Side-chain replacements in a minibinder designed against a BC1872 family protein

The starting design is a 68-residue minibinder that lays its first strand and a helix against a largely β-stranded surface of the target, a BC1872 family protein from Paenibacillus.

Target sequence: MTPEQLLALEPGRELNRLVALKVMGYEQSRFQVGYVRKGAYATYPKHYSSDISAAWEVVERFPIVNLSRIEIFEGNYHHAVEIYADSETNEPSMVEAHTAPEAICKAALLAVMDKEE

Starting binder sequence: MRASMERRGDYYYFILEGDDFSITIRARALGDDLEADDDAIRRGPRRVRFFARVLLRHAREKYRELLQ

Predicted structure:
């Protein structure tokens, strides 16, 4: 998956699944379609990309996160998120989206993709 | 942060103000498109370039709304 493909994803099931697998330390379930697993525990991915409480768990996986709320031309709000992949990272991943959960999820996934190089 | 716009003659000025920086993009209307001075997008610190791209994207969306 390329960064362009990631940024094009809508909030929802696929984005939540990727966050669970790539950021939150879950594994794909072999027996329960759509489930993710840690050891014996299997569950559907949390709604990371639409629920701010779930998205905050994503934030807590990283040492430095900046979130900016931006008023766009009188009363429209968007969110920019900058995530440092670890304590040695000098350049954060940066994403802007309409909602904070979406921006958080995408910035987190970009941060971990950069480390996989 | 707050993004605003001002029209002066044939040019639009789009401004993004944060706590410790400010970005201004000047653009000229060319029919249904904006021709923007893209210096801030190409130059400067990476963070400034990121927010300049955000500002320009929203500026183009706003301009298209004004045409309708």

The binder's first strand pairs with the target through backbone hydrogen bonds, from Met1 to target Arg69 and Glu71 and from Ala3 to target Glu71 and Phe73. Along the helix, binder Phe50, Phe51, Val54 and His58 rest on the target's strands, while Arg46, Arg47 and Arg57 form salt bridges with target Glu91, Glu82 and Glu96, respectively. All structures and binding changes described here come from computational modelling, and none has been measured. Each mutant is built from and compared with the reference, the best design up to that point.

The first mutant combines A3E and F50Y. Binder Ala3 lies against target Ile72 and Phe73, and binder Phe50 covers target Met94, Val95 and Glu96. With these replacements, the binder is predicted to bind far less avidly. The model finds no reliable placement for it. Both changes add polar groups to positions engaged in packing, which could be costly, but their effects cannot be separated.

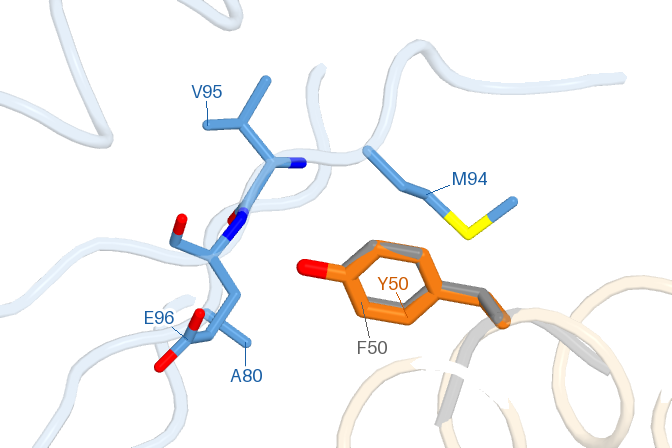
F50Y, overlaid on the reference pose near target Met94, Val95 and Glu96, with the old side chain gray, the new one orange and target residues blue. Each close-up shows one of several predicted models, with close polar atoms joined by dashes; the text counts only contacts that most of the models share.

H58N replaces a helix histidine that contacts target Ile72 and His78 and hydrogen-bonds to target Glu96. Predicted engagement of the target wanes. Asn58 still meets Ile72 and makes a hydrogen bond to His78, but loses both the packing on His78 and the bond to Glu96. The smaller amide probably cannot combine packing and polar contact as the imidazole ring does.

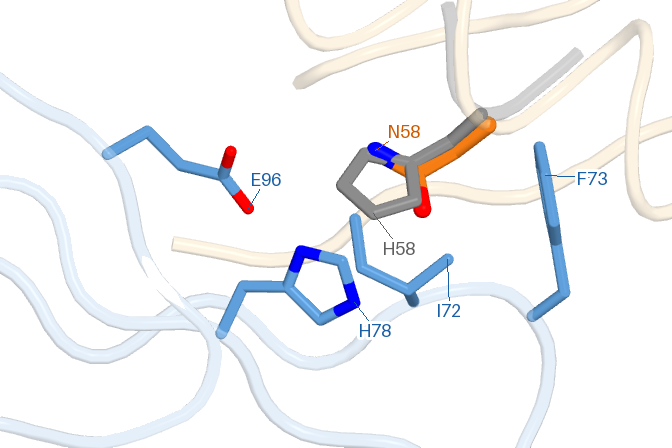
H58N with target Ile72, Phe73, His78 and Glu96.

L16E alters the binder's second strand, where Leu16 only grazes target Ile70. The modelled effect is a much looser hold, and no dependable bound arrangement emerges. So slight a contact hardly explains the loss. Leu16 may instead support the binder's hydrophobic core, where a carboxylate would be poorly tolerated.

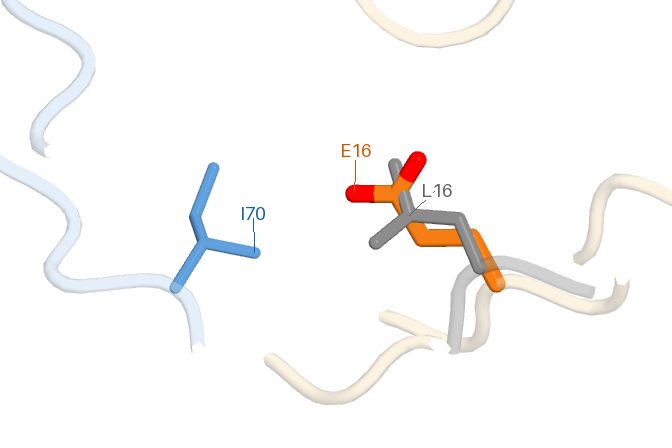
L16E beside target Ile70.

The next mutant pairs A3M, at the binder position facing target Ile72 and Phe73, with F50A, at the ring lying over target Met94 through Glu96. Carrying both, it is predicted to be a far weaker binder than the reference. Its position on the target is unresolved. Removing the ring plausibly leaves a gap in the interface, although the methionine may also contribute.

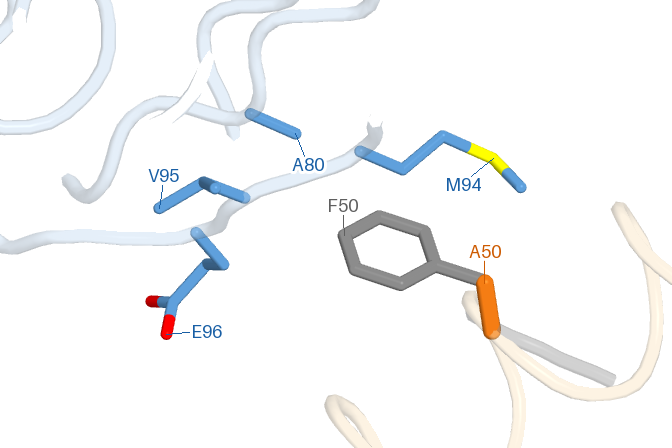
F50A, superimposed on the reference pose, with target Ala80, Met94, Val95 and Glu96.

L55E changes a helix leucine that has only a glancing contact with target Phe73. The expectation is that it greatly weakens binding. Again the model cannot place the binder with confidence. As with Leu16, the likely problem is a charge introduced where nonpolar packing holds helix and sheet together.

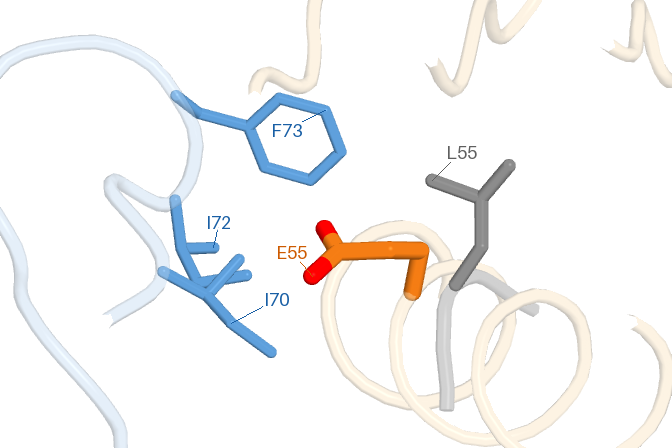
L55E, overlaid on the reference pose, near target Ile70, Ile72 and Phe73.

F50S alone substitutes a small, polar side chain for the ring that spans target Met94, Val95 and Glu96. With it, the binder is predicted to bind much less avidly. Ser50 reaches only Met94. Binder Phe51 picks up target Ser68 and Met94, while binder Arg46 loses its contact with Met94. This single replacement suggests that the broad, nonpolar surface of Phe50 matters and that its neighbour cannot compensate.

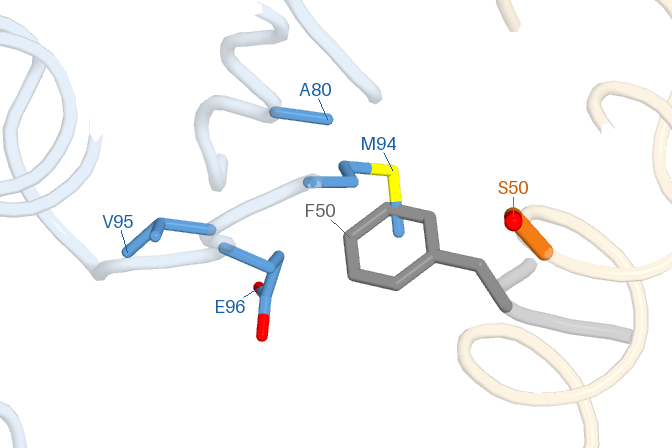
F50S with target Ala80, Met94, Val95 and Glu96.

A3V and M5I together modify the binder's first strand, where Ala3 hydrogen-bonds to the backbone of target Glu71 and Phe73 and Met5 leans on Phe73. Computed engagement declines. Val3 still touches Ile72 and Phe73, and Ile5 still touches Phe73, but the backbone bond from position 3 to Phe73 is gone. Poorer strand pairing may be responsible, and either replacement could cause it.

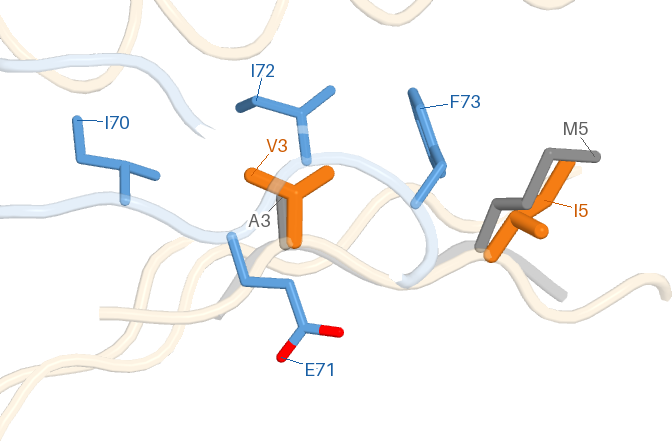
A3V and M5I along target Ile70 through Phe73.

A3L enlarges the same binder alanine, whose packing is limited to target Ile72 and Phe73. The predicted effect is a tighter hold, and this mutant becomes the reference. Leu3 preserves the backbone bonds to Glu71 and Phe73 and extends its packing to target Ile70. It appears to cover more of this hydrophobic patch without disturbing the paired strands.

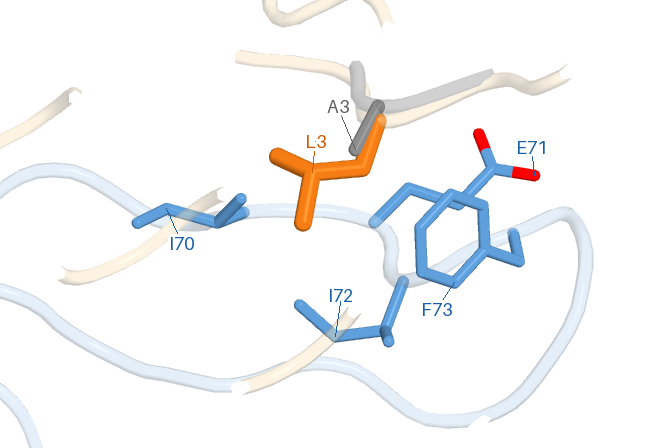
A3L with target Ile70, Glu71, Ile72 and Phe73.

F50E and H58A are then introduced into the helix. They remove the phenyl ring over target Met94 through Glu96 and the imidazole that contacts target Ile72, His78 and Glu96. This mutant is predicted to be a far weaker binder than the reference and has no well-defined pose. A carboxylate near Glu96 could be repelled, and alanine cannot supply the histidine's hydrogen bond, so both changes are plausible causes.

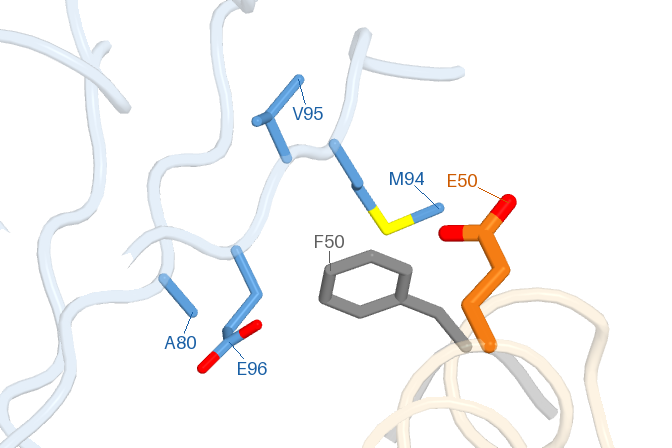
F50E, laid onto the reference pose, near target Met94, Val95 and Glu96.

R2S and S4R flank Leu3. In the reference, binder Arg2 rests on target Glu71 and binder Ser4 just brushes target Phe73. The model suggests that the pair sharply weakens binding. Ser2 scarcely reaches Glu71, and Arg4 remains marginal to Phe73. Leu3 loses target Ile70, although binder Phe50 gains target Ala80. Moving the arginine leaves the net charge unchanged, so side-chain placement seems to matter more here than overall charge.

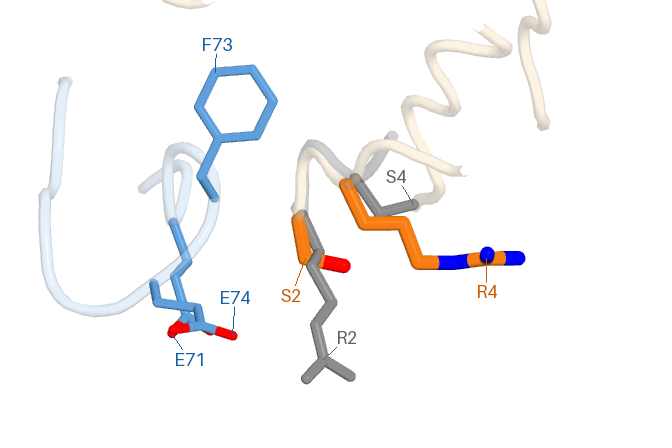
R2S and S4R with target Glu71, Phe73 and Glu74.

Another mutant combines F14I with R46Q. Binder Phe14 meets target Phe73, while binder Arg46 packs against target Glu91 and Met94, forms a salt bridge with Glu91 and hydrogen-bonds to the Pro92 backbone. With both replacements, the binder is expected to bind less avidly. Ile14 makes no persistent target contact, and Gln46 retains the arginine's contacts apart from the salt bridge. Leu3 again loses Ile70 as Phe50 gains Ala80. The missing aromatic contact, the missing charge or both could account for the decline.

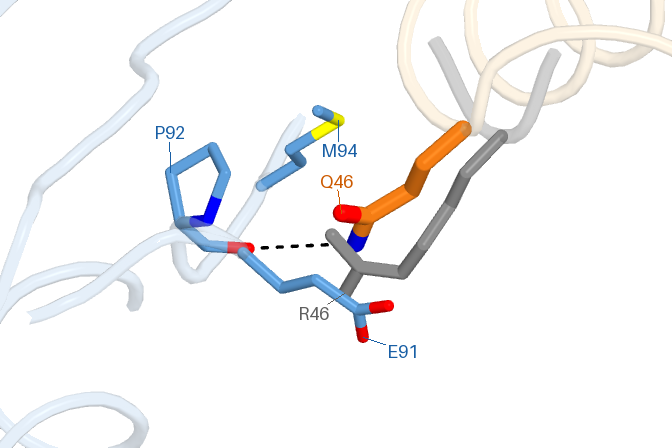
R46Q with target Glu91, Pro92 and Met94.

L3A and L55I restore the original alanine where Leu3 covers target Ile70, Ile72 and Phe73, and alter a helix residue with no stable target contact in this reference. Modelled engagement falls. Ala3 keeps its backbone bonds but cannot reach Ile70, and binder Arg2 no longer packs against Glu71. Ile55 skims Phe73, which binder Ala59 now contacts. The result agrees with the earlier benefit of Leu3, though L55I may share in the loss.

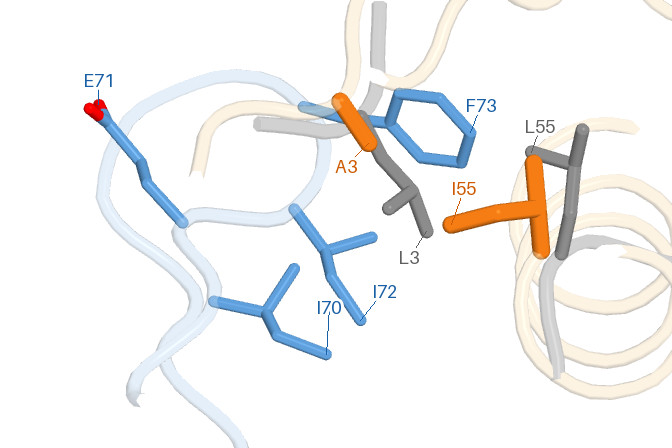
L3A and L55I near target Ile70 through Phe73.

L3I exchanges the leucine on target Ile70, Ile72 and Phe73 for its isomer. The predicted hold is neither appreciably tighter nor looser, and the reference keeps Leu3. Ile3 reproduces both the packing and the backbone bonds. Nonpolar bulk of this size thus seems more important than its branching, and β-branching alone is unlikely to explain the earlier valine-containing mutant.

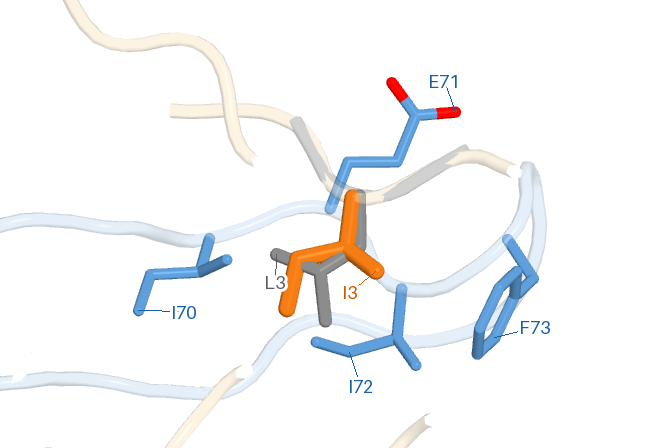
L3I with target Ile70, Glu71, Ile72 and Phe73.

R47K retains a positive charge where binder Arg47 lies against target Glu82 and forms a salt bridge with it. Carrying the lysine, the binder is expected to be much weaker than the reference. Lys47 nevertheless keeps both interactions, and the only contact lost is between binder Leu3 and target Ile70. These contacts do not explain the size of the effect, although the guanidinium group may offer a geometry that an amine cannot match.

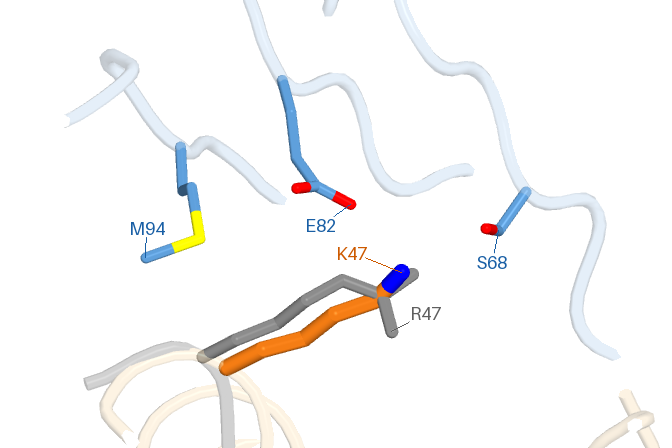
R47K with target Ser68, Glu82 and Met94.

S4I and G18A change the binder's first and second strands. Ser4 is at the fringe of target Phe73, and Gly18 has no lasting contact with the target. The prediction is that the pair strengthens binding, and both replacements enter the reference. Ile4 remains peripheral and Ala18 stays clear of the target, so new contacts do not explain the gain. Isoleucine favors strand conformations and alanine is less flexible than glycine, so either might steady the binder's sheet.

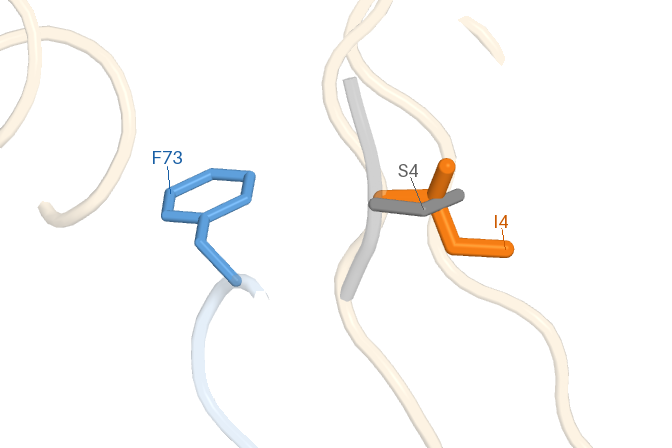
S4I beside target Phe73.

F21M, in the binder's third strand, is combined with I41V, in a loop. Neither original residue touches the target consistently. With these replacements, the binder is predicted to bind more avidly, and the mutant becomes the reference. Met21 and Val41 likewise make no sustained target contact. An adjustment within the binder is possible, but the interface offers no explanation, and neither change can be credited individually.

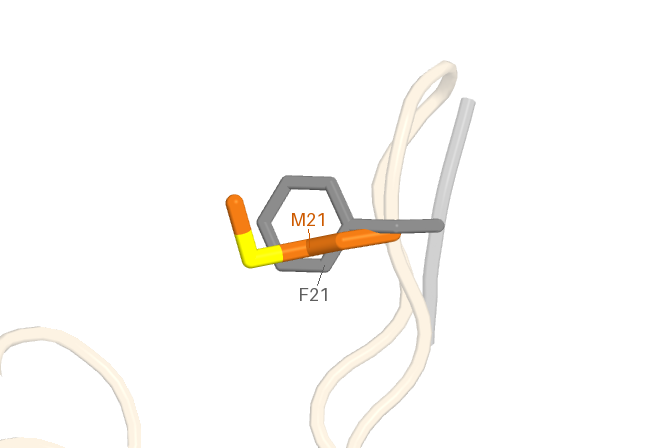
F21M, with no target residue close enough to be drawn.

R2N and H58I affect strand and helix together. Binder Arg2 contacts target Glu71, while His58 in this reference touches target Ile72, Phe73 and His78 and hydrogen-bonds to Glu96. Predicted engagement drops steeply. Asn2 falls out of contact, and Ile58 packs against Ile70, Ile72 and His78 without the bond to Glu96. Binder Phe50, Phe51 and Val54 gain contacts with target Ala80, Glu82 and His78, respectively. However, Met1 loses its backbone bonds to Arg69 and Glu71, and Leu3 its bond to Glu71. The added packing apparently cannot offset the disrupted strand pairing, whichever replacement causes it.

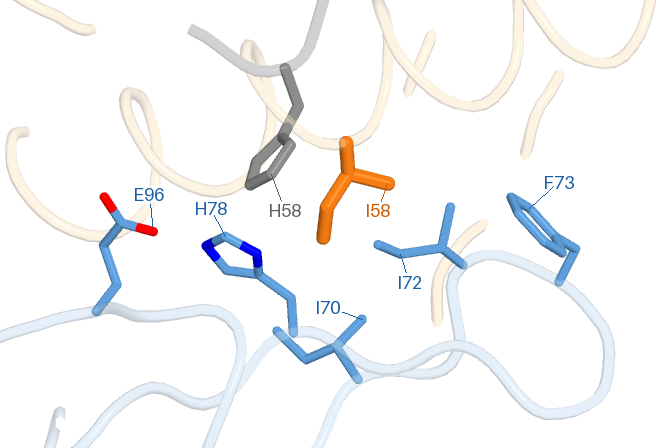
H58I with target Ile70, Ile72, Phe73, His78 and Glu96.

The best design overall carries A3L, S4I, G18A, F21M and I41V. Its interface is modelled with confidence, and its predicted binding is far better than that of the starting design.

Final binder sequence: MRLIMERRGDYYYFILEADDMSITIRARALGDDLEADDDAVRRGPRRVRFFARVLLRHAREKYRELLQ

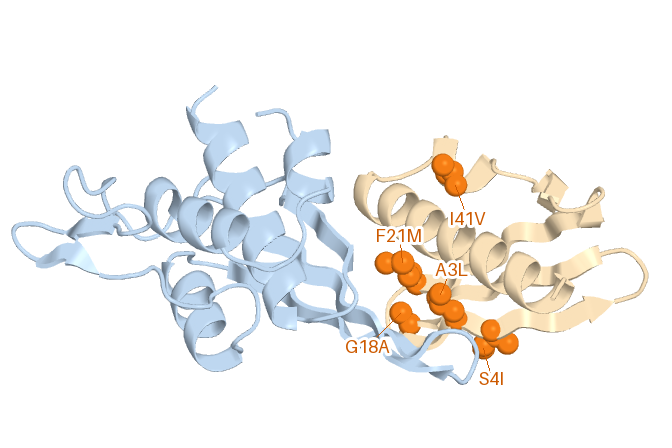
The whole final complex, with the target pale blue, the binder pale orange and side chains that differ from the start shown as orange spheres.

For this target, the predictions favor a binder strand whose positions 1 and 3 pair with the backbone of target Arg69, Glu71 and Phe73. Position 3 is best served by leucine or isoleucine, which reach the hydrophobic patch of target Ile70, Ile72 and Phe73. Binder Met5, Phe14 and Lys62 add packing around Phe73, and Arg2 rests on Glu71, although none of these was tested alone.

On the helix, the predictions favor phenylalanine at position 50 over target Met94 through Glu96, histidine at 58 for packing combined with a hydrogen bond to Glu96, and arginine at 47 opposite Glu82. The best design also keeps Phe51 on target Ala80, Val54 and Arg57 on Glu96, and Arg46 on Pro92 and Met94, now without its salt bridge to Glu91. The changes to avoid are those that shrink Phe50 or make it polar, replace His58, exchange Arg47 for lysine, put acidic side chains at 16 or 55, or disturb the strand pairing. Positions with little or no target contact also deserve attention, since paired replacements there improve predicted binding, possibly through the binder's own fold.